The target is a tail tube protein from Enterobacterales, a kind of protein that forms the hollow tube of phage tails and related assemblies. The binding site combines a short helix, a nearby strand and the loops around them.

Target sequence: MASPYQYTGIAYIHLNGKELPTKDGATLTPGGFSRDPVIGARVYGWQQTPKEARLNCIIPQGPGVSLFTLKNAIDATISFECDTGEKFMLANAWCDGNTSLTSKGEISAEFIAVECKEI

Starting design, a 93-residue minibinder: SNITPVLQVTITNGNTIYEVNFWIIDKNGENKQLGALGLIHYKKTGKFDIEAEIVEEVKEILDKEEMKEFLKLMKKYRKKFEKLKELLKKLSQ

Backbone model:
């Protein structure tokens, strides 16, 4: 189930304070809560289900940037700053292992976070 | 061989990554990545892992003979990383 809010575009991304050389089209899904129906013999209402934050980005491999560094990232702090001025902080983030390497030497990576806050 | 291994060492969050990236120049003169092999030394636990990644379109880039050469080269560097791992364990004792 997708978050009701998603940010896609040109963004400045830092992983533990180090800027990642990201390509345009990075996508942030901040998470939060979803409202799911409570259904049995009838529809009884809804309940909140917490949703994790997700960041998808494409990172050219190069000096100081390694697939295995990203693939094995745990307990990271990620900042995501939109070119329109909105800033987000992802806390306790990790790479979920869904990484891939293209023949152009670009790393497609997905990070998941316990929490995403606008700052 | 047309396949070029490129070595790199990266340190992040105290982990050390010894990495080889494999490249080939295709028929159009374009440099194409084929895959990567890494030896990861986790500073916090002292453990070592060896990981590999092969580019998904590698079969579109390599013919059968080039593929055999690539896989043989990956095995060669994996053995080198196993030896490097053993050396690093001895130096840390």
């Amino acid at each position: 189930m997708a978050s009701p809010y998603q940010y896609t575009g040109i963004a400045y991304i830092h992983l533990n304070g180090k800027e990642l050389p990201t390509k345009d089209g990075a996508t942030l899904t901040p998470g939060g809560f979803s409202r799911d129906p409570v259904i049995g013999a009838r529809v009884y209402g809804w309940q909140q289900t917490p949703k994790e934050a997700r960041l998808n980005c494409i990172i050219p491999q190069g000096p100081g940037v390694s697939l295995f560094t990203l693939k094995n990232a745990i307990d990271a702090t990620i900042s995501f700053e939109c070119d329109t001025g909105e800033k987000f902080m992802l806390a306790n983030a990790w790479c979920d292992g869904n990484t891939s390497l293209t023949s152009k030497g670009e790393i497609s990576a997905e990070f998941i976070a316990v929490e995403c806050k606008e700052i | 061989s047309n396949i070029t291994p490129v070595l790199q060492v990266t340190i992040t969050n105290g982990n050390t990554i010894y990495e080889v990236n494999f490249w080939i120049i295709d028929k159009n003169g374009e440099n194409k990545q084929l895959g990567a092999l890494g030896l990861i030394h986790y500073k916090k636990t002292g453990k070592f892992d060896i990981e590999a990644e092969i580019v998904e379109e590698v079969k579109e880039i390599l013919d059968k003979e080039e593929m055999k050469e690539f896989l043989k080269l990956m095995k060669k560097y994996r053995k080198k990383f196993e030896k490097l791992k053993e050396l690093l364990k001895k130096l840390s004792q």

The target's helix presents Leu67, Phe68, Thr69, Lys71 and Asn72, while its strand runs through Leu101 and Thr102 into a turn at Ser103. The binder meets this surface mainly with four strands. Each trial makes one mutation in the template, meaning the best design so far. All structures and binding effects described here are computed, and none has been measured.

## Trial 1: Valine at 40

Valine in place of the binder's Ile40 leaves predicted affinity about the same. Isoleucine rests against the target's Phe68, whereas the shorter valine touches Asn72. The exchange appears to be even, and the starting design remains the template.

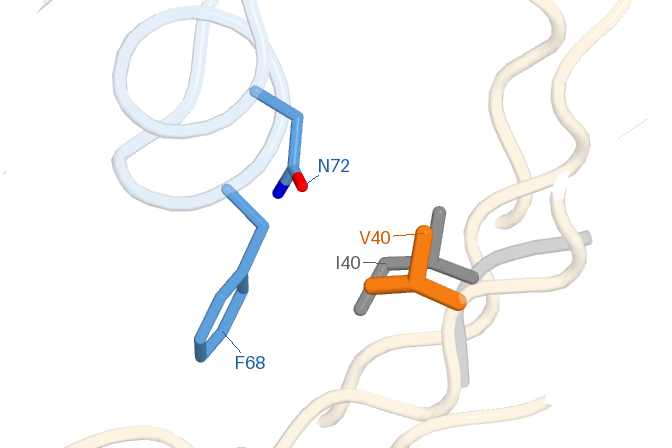
Valine in place of Ile40 near Phe68 and Asn72, with the old side chain gray, the new one orange and target residues blue. In every panel, a dashed line is a polar contact in that particular model; the text follows the consensus of the predictions, so the two can differ.

## Trial 2: Glycine at 32

Glycine in place of the binder's Lys32 is predicted to weaken binding greatly. Lysine, on the third strand, lies against the target's Ser103, but the glycine variant cannot be placed reliably on the target. Glycine's flexibility may loosen the strand, and the template keeps lysine.

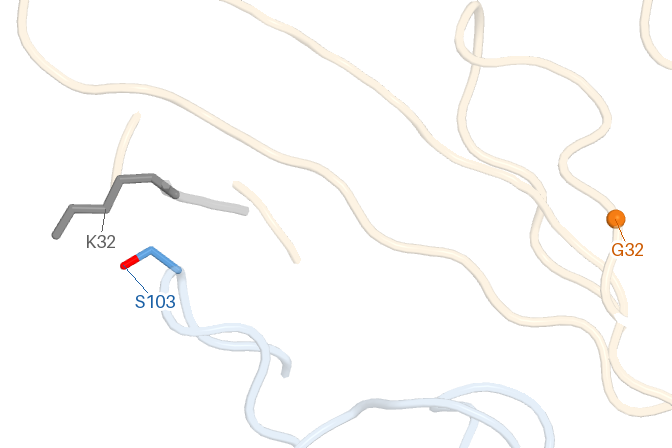
Glycine in place of Lys32, overlaid on the template's pose beside the target's Ser103.

## Trial 3: Alanine at 57

With alanine in place of the binder's Glu57, predicted affinity decreases sharply. This loop glutamate hydrogen-bonds to both the side chain and backbone of the target's Ser103. A methyl group can do neither, which may be why no convincing bound arrangement emerges. Glutamate stays.

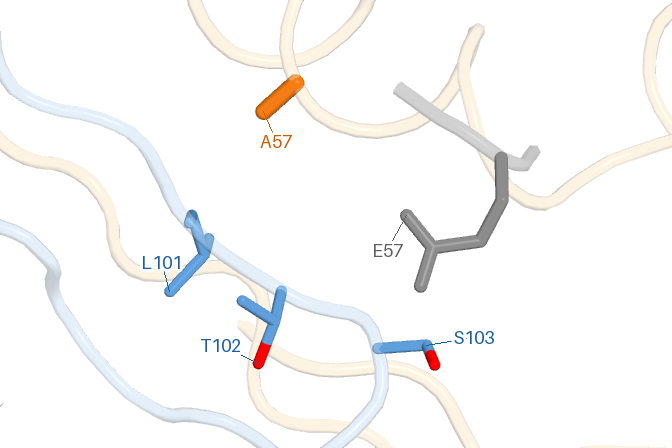
Alanine in place of Glu57, overlaid on the template's pose with the target's Leu101, Thr102 and Ser103.

## Trial 4: Valine at 32

Valine in place of the binder's Lys32 makes little difference to predicted binding. Valine still touches the target's Ser103, while elsewhere new hydrogen bonds accompany some lost packing. The positive charge seems dispensable, but with no clear gain the template is unchanged.

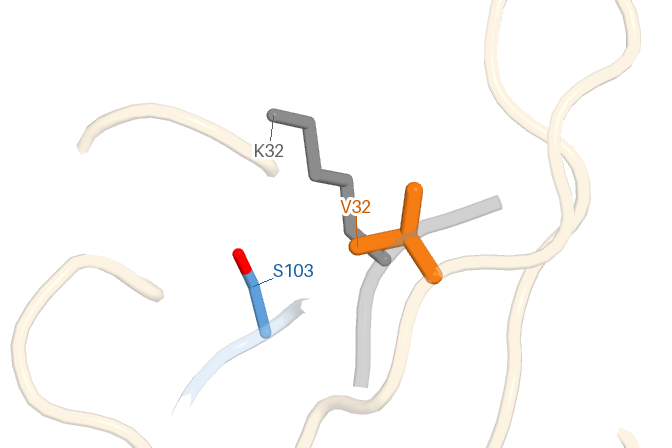
Valine in place of Lys32, next to the target's Ser103.

## Trial 5: Alanine at 32

Alanine in place of the binder's Lys32 brings a large decrease in predicted affinity, and is dropped. The binder's position becomes uncertain, as it does with glycine. Since lysine and valine both serve, this spot probably needs enough side chain to reach the target's Ser103 or support its own strand.

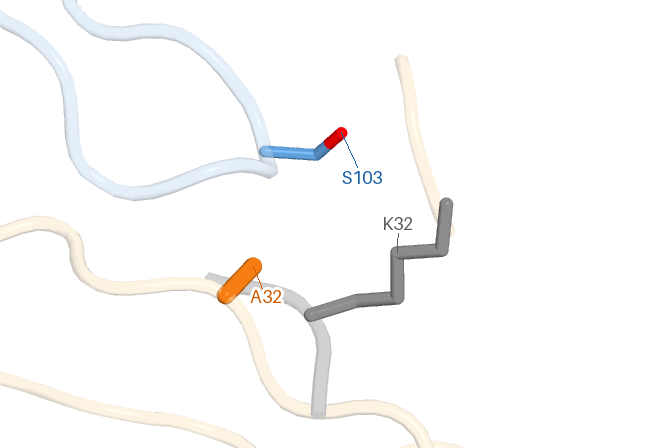
Alanine in place of Lys32, overlaid on the template's pose near the target's Ser103.

## Trial 6: Glutamate at 55

Glutamate in place of the binder's Val55 is predicted to weaken binding severely. From its loop, valine nestles against the target's Leu101, Thr102 and Ser103, while the variant has no dependable fit. The cost of partly burying a charge is a plausible cause, and valine is retained.

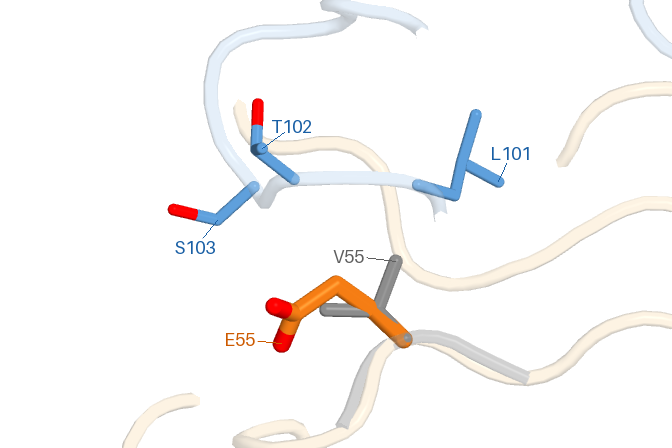
Glutamate in place of Val55, with the target's Leu101, Thr102 and Ser103.

## Trial 7: Tyrosine at 57

With tyrosine in place of the binder's Glu57, predicted affinity decreases steeply, so the template stands. The variant's placement is too uncertain to read contacts from. Taken with the alanine result, this suggests that neither a small group nor a bulky ring can replace glutamate's hydrogen bonds to the target's Ser103.

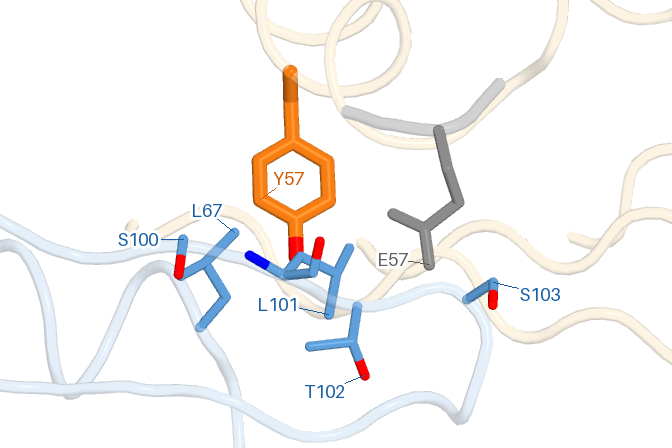
Tyrosine in place of Glu57, overlaid on the template's pose with the target's Leu67 and Ser100 through Ser103.

## Trial 8: Methionine at 55

Methionine in place of the binder's Val55 is predicted to weaken binding. It touches the target's Ser103 and Gly105 but gives up Leu101 and Thr102, and the binder's Gln33 loses its backbone hydrogen bond to Ser103. Despite new contacts elsewhere, compact valine seems the better shape, and it stays.

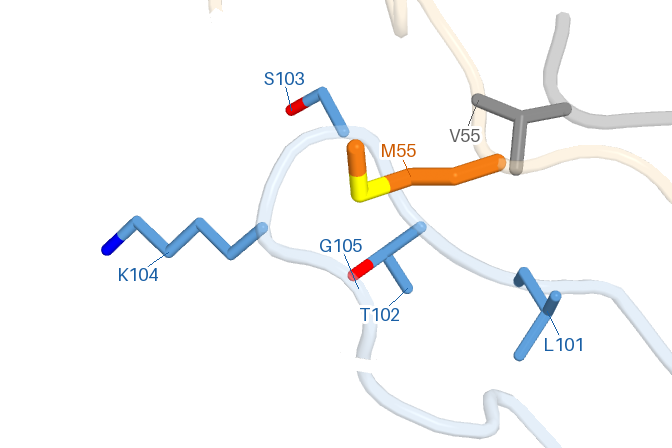
Methionine in place of Val55, along the target's Leu101 through Gly105.

## Trial 9: Valine at 12

Valine in place of the binder's Thr12 is predicted to strengthen binding. Both residues lean on the target's Thr69, but swapping a hydroxyl for a methyl may seat the first strand better. Nearby, the binder's Gln8 gains a hydrogen bond to the target's Gly64 backbone, its Ile11 backbone bonds to Asn16, and its Asn13 meets Ile74. This variant becomes the template.

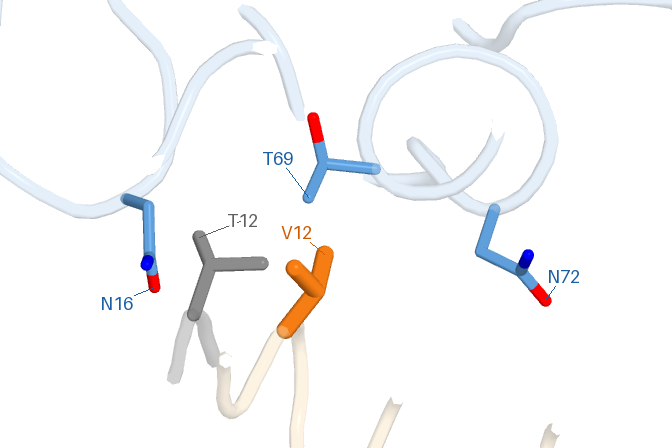
Valine in place of Thr12, among the target's Asn16, Thr69 and Asn72.

## Trial 10: Glutamine at 17

Glutamine in place of the binder's Ile17 decreases predicted affinity. In the current template, this second-strand isoleucine spans the target's Phe68, Thr69 and Asn72. Glutamine keeps only Phe68, and the first strand's new hydrogen bonds disappear. A flexible polar chain probably covers the helix less well, so isoleucine remains.

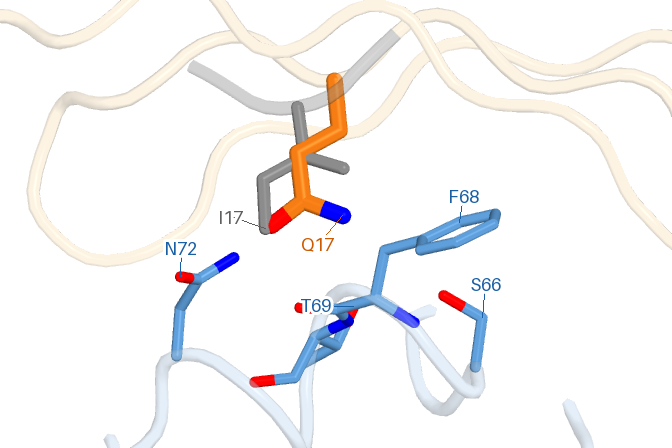
Glutamine in place of Ile17, facing the target's Ser66, Phe68, Thr69 and Asn72.

## Trial 11: Tryptophan at 51

Tryptophan in place of the binder's Glu51 is predicted to weaken binding, and is not kept. On the fourth strand, glutamate touches the target's Phe68 and forms a salt bridge with Lys71. Tryptophan contacts both and reaches Asn72, but the added surface apparently cannot repay the lost charge pairing and the hydrogen bonds lost elsewhere.

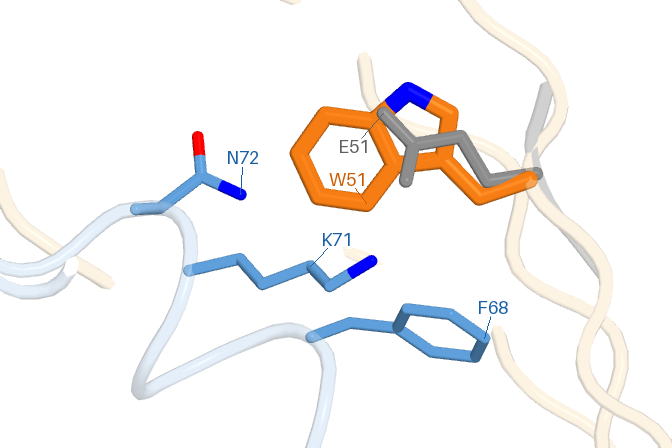
Tryptophan in place of Glu51, beside the target's Phe68, Lys71 and Asn72.

## Trial 12: Glycine at 36

With glycine in place of the binder's Ala36, predicted affinity decreases greatly. Alanine's methyl group sits against the target's Phe68, which glycine only grazes. Removing it likely leaves a gap and makes the third strand more flexible. The template keeps alanine.

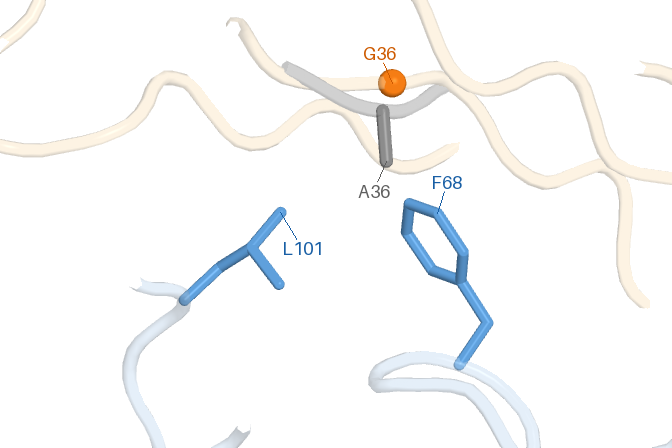
Glycine in place of Ala36, near the target's Phe68 and Leu101.

## Trial 13: Valine at 36

Valine in place of the binder's Ala36 decreases predicted affinity, though less than glycine does. It reaches the target's Leu101 as well as Phe68, yet the first strand loses its hydrogen bonds to the target's Gly64 and Asn16. The extra bulk may nudge the binder out of position. Alanine appears to be the best size of the three, and stays.

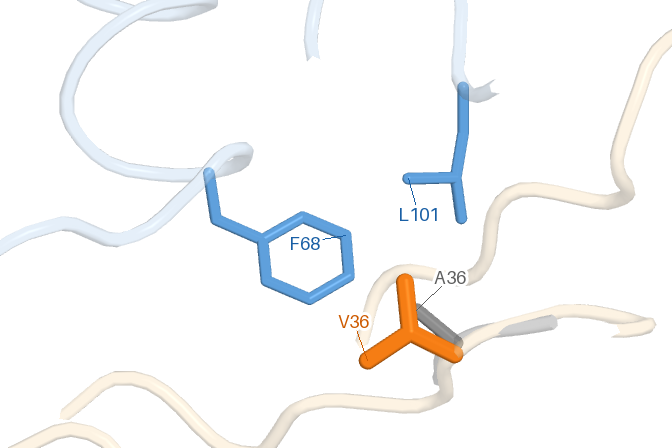
Valine in place of Ala36, with the target's Phe68 and Leu101.

## Trial 14: Asparagine at 33

With asparagine in place of the binder's Gln33, predicted affinity increases. Both hydrogen-bond to the target's Gln61, pair backbone to backbone with Ser103, and lie against Leu101, Ser103 and Gly105. The gains appear elsewhere, as the binder's Asn13 and Glu19 bond to the target's backbone at Ile74 and Leu67, respectively, although some contact with Thr69 is lost. The shorter amide may let the surfaces settle together better. Asn33 joins Val12 in the template.

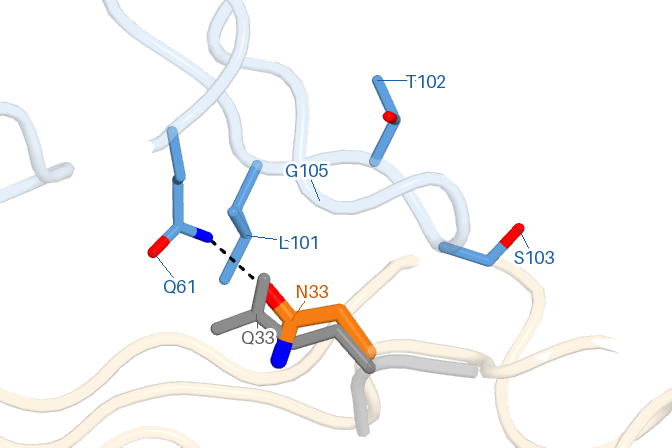
Asparagine in place of Gln33, among the target's Gln61, Leu101, Ser103 and Gly105.

## Trial 15: Alanine at 35

Alanine in place of the binder's Gly35 is predicted to strengthen binding, and is carried forward. Either residue only brushes the target's Leu101, so direct contact does not explain the gain. Alanine may steady the third strand, where the neighboring Ala36 now also meets the target's Leu67.

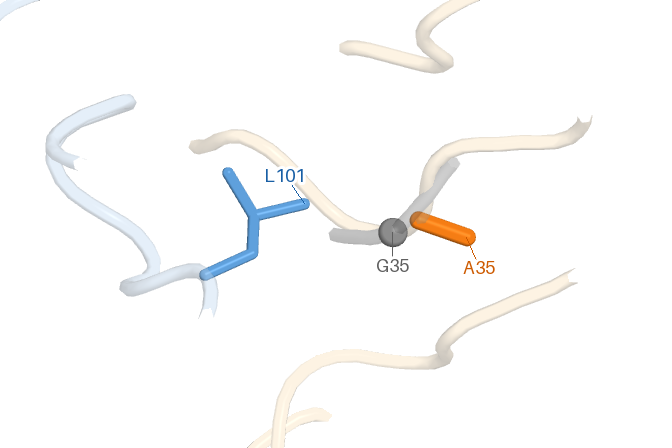
Alanine in place of Gly35, near the target's Leu101.

## Trial 16: Valine at 33

Valine in place of the binder's Asn33 decreases predicted affinity. It preserves the local packing and the backbone pairing with the target's Ser103, but cannot hydrogen-bond to Gln61. Glutamine and asparagine both make that bond, so its loss is a likely cause. Asparagine stays.

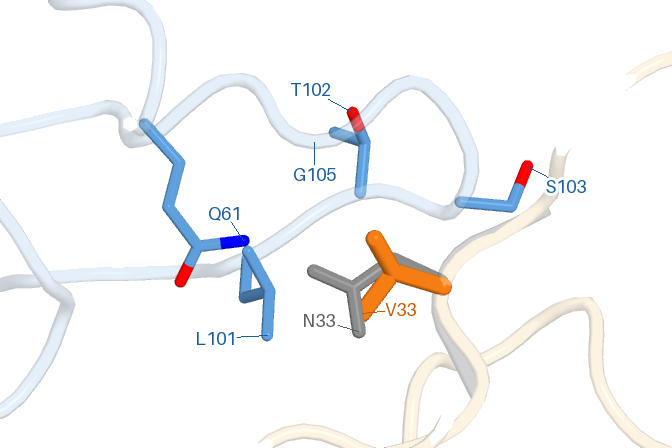
Valine in place of Asn33, with the target's Gln61, Leu101, Ser103 and Gly105.

## The final design

The best design comes from trial 15 and carries valine in place of Thr12, asparagine in place of Gln33 and alanine in place of Gly35. It is predicted to bind far more strongly than the starting design, and its interface is modelled with confidence.

Final sequence: SNITPVLQVTIVNGNTIYEVNFWIIDKNGENKNLAALGLIHYKKTGKFDIEAEIVEEVKEILDKEEMKEFLKLMKKYRKKFEKLKELLKKLSQ

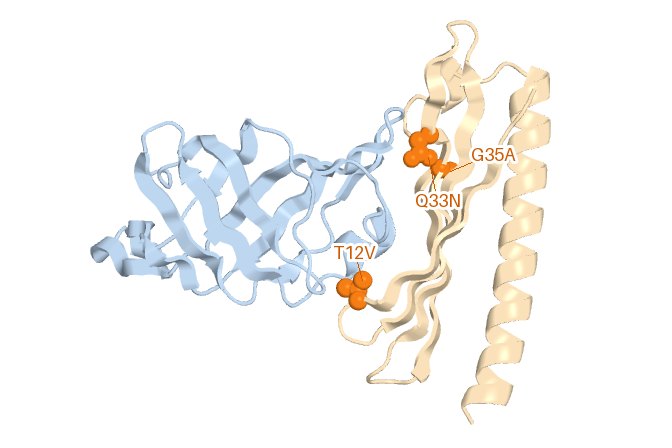
The final complex, with the target pale blue, the binder pale orange and the changed side chains of Val12, Asn33 and Ala35 as orange spheres.

## What this target wants

At the target's helix, the predictions favor closely fitted nonpolar side chains: the binder's Val12 against Thr69, and its Ile17 and Ala36 around Phe68. Glutamates complete this patch, with the binder's Glu51 pairing with Lys71 and its Glu19, untested here, bonding to Ser66 and the helix backbone.

At the target's strand and Ser103 turn, they favor a short amide at binder position 33 to bond with Gln61, a compact valine at 55 and a hydrogen-bonding glutamate at 57. Binder position 32 accepts lysine or valine, 35 prefers alanine to glycine, and 40 tolerates either isoleucine or valine.

In the binder, the predictions argue against glycine at 32, 35 or 36, alanine at 32, and alanine or tyrosine at 57. They also disfavor glutamine at 17, glutamate at 55 and valine at 33. Extra bulk is no shortcut, since valine at 36, tryptophan at 51 and methionine at 55 each make new contacts yet decrease predicted affinity.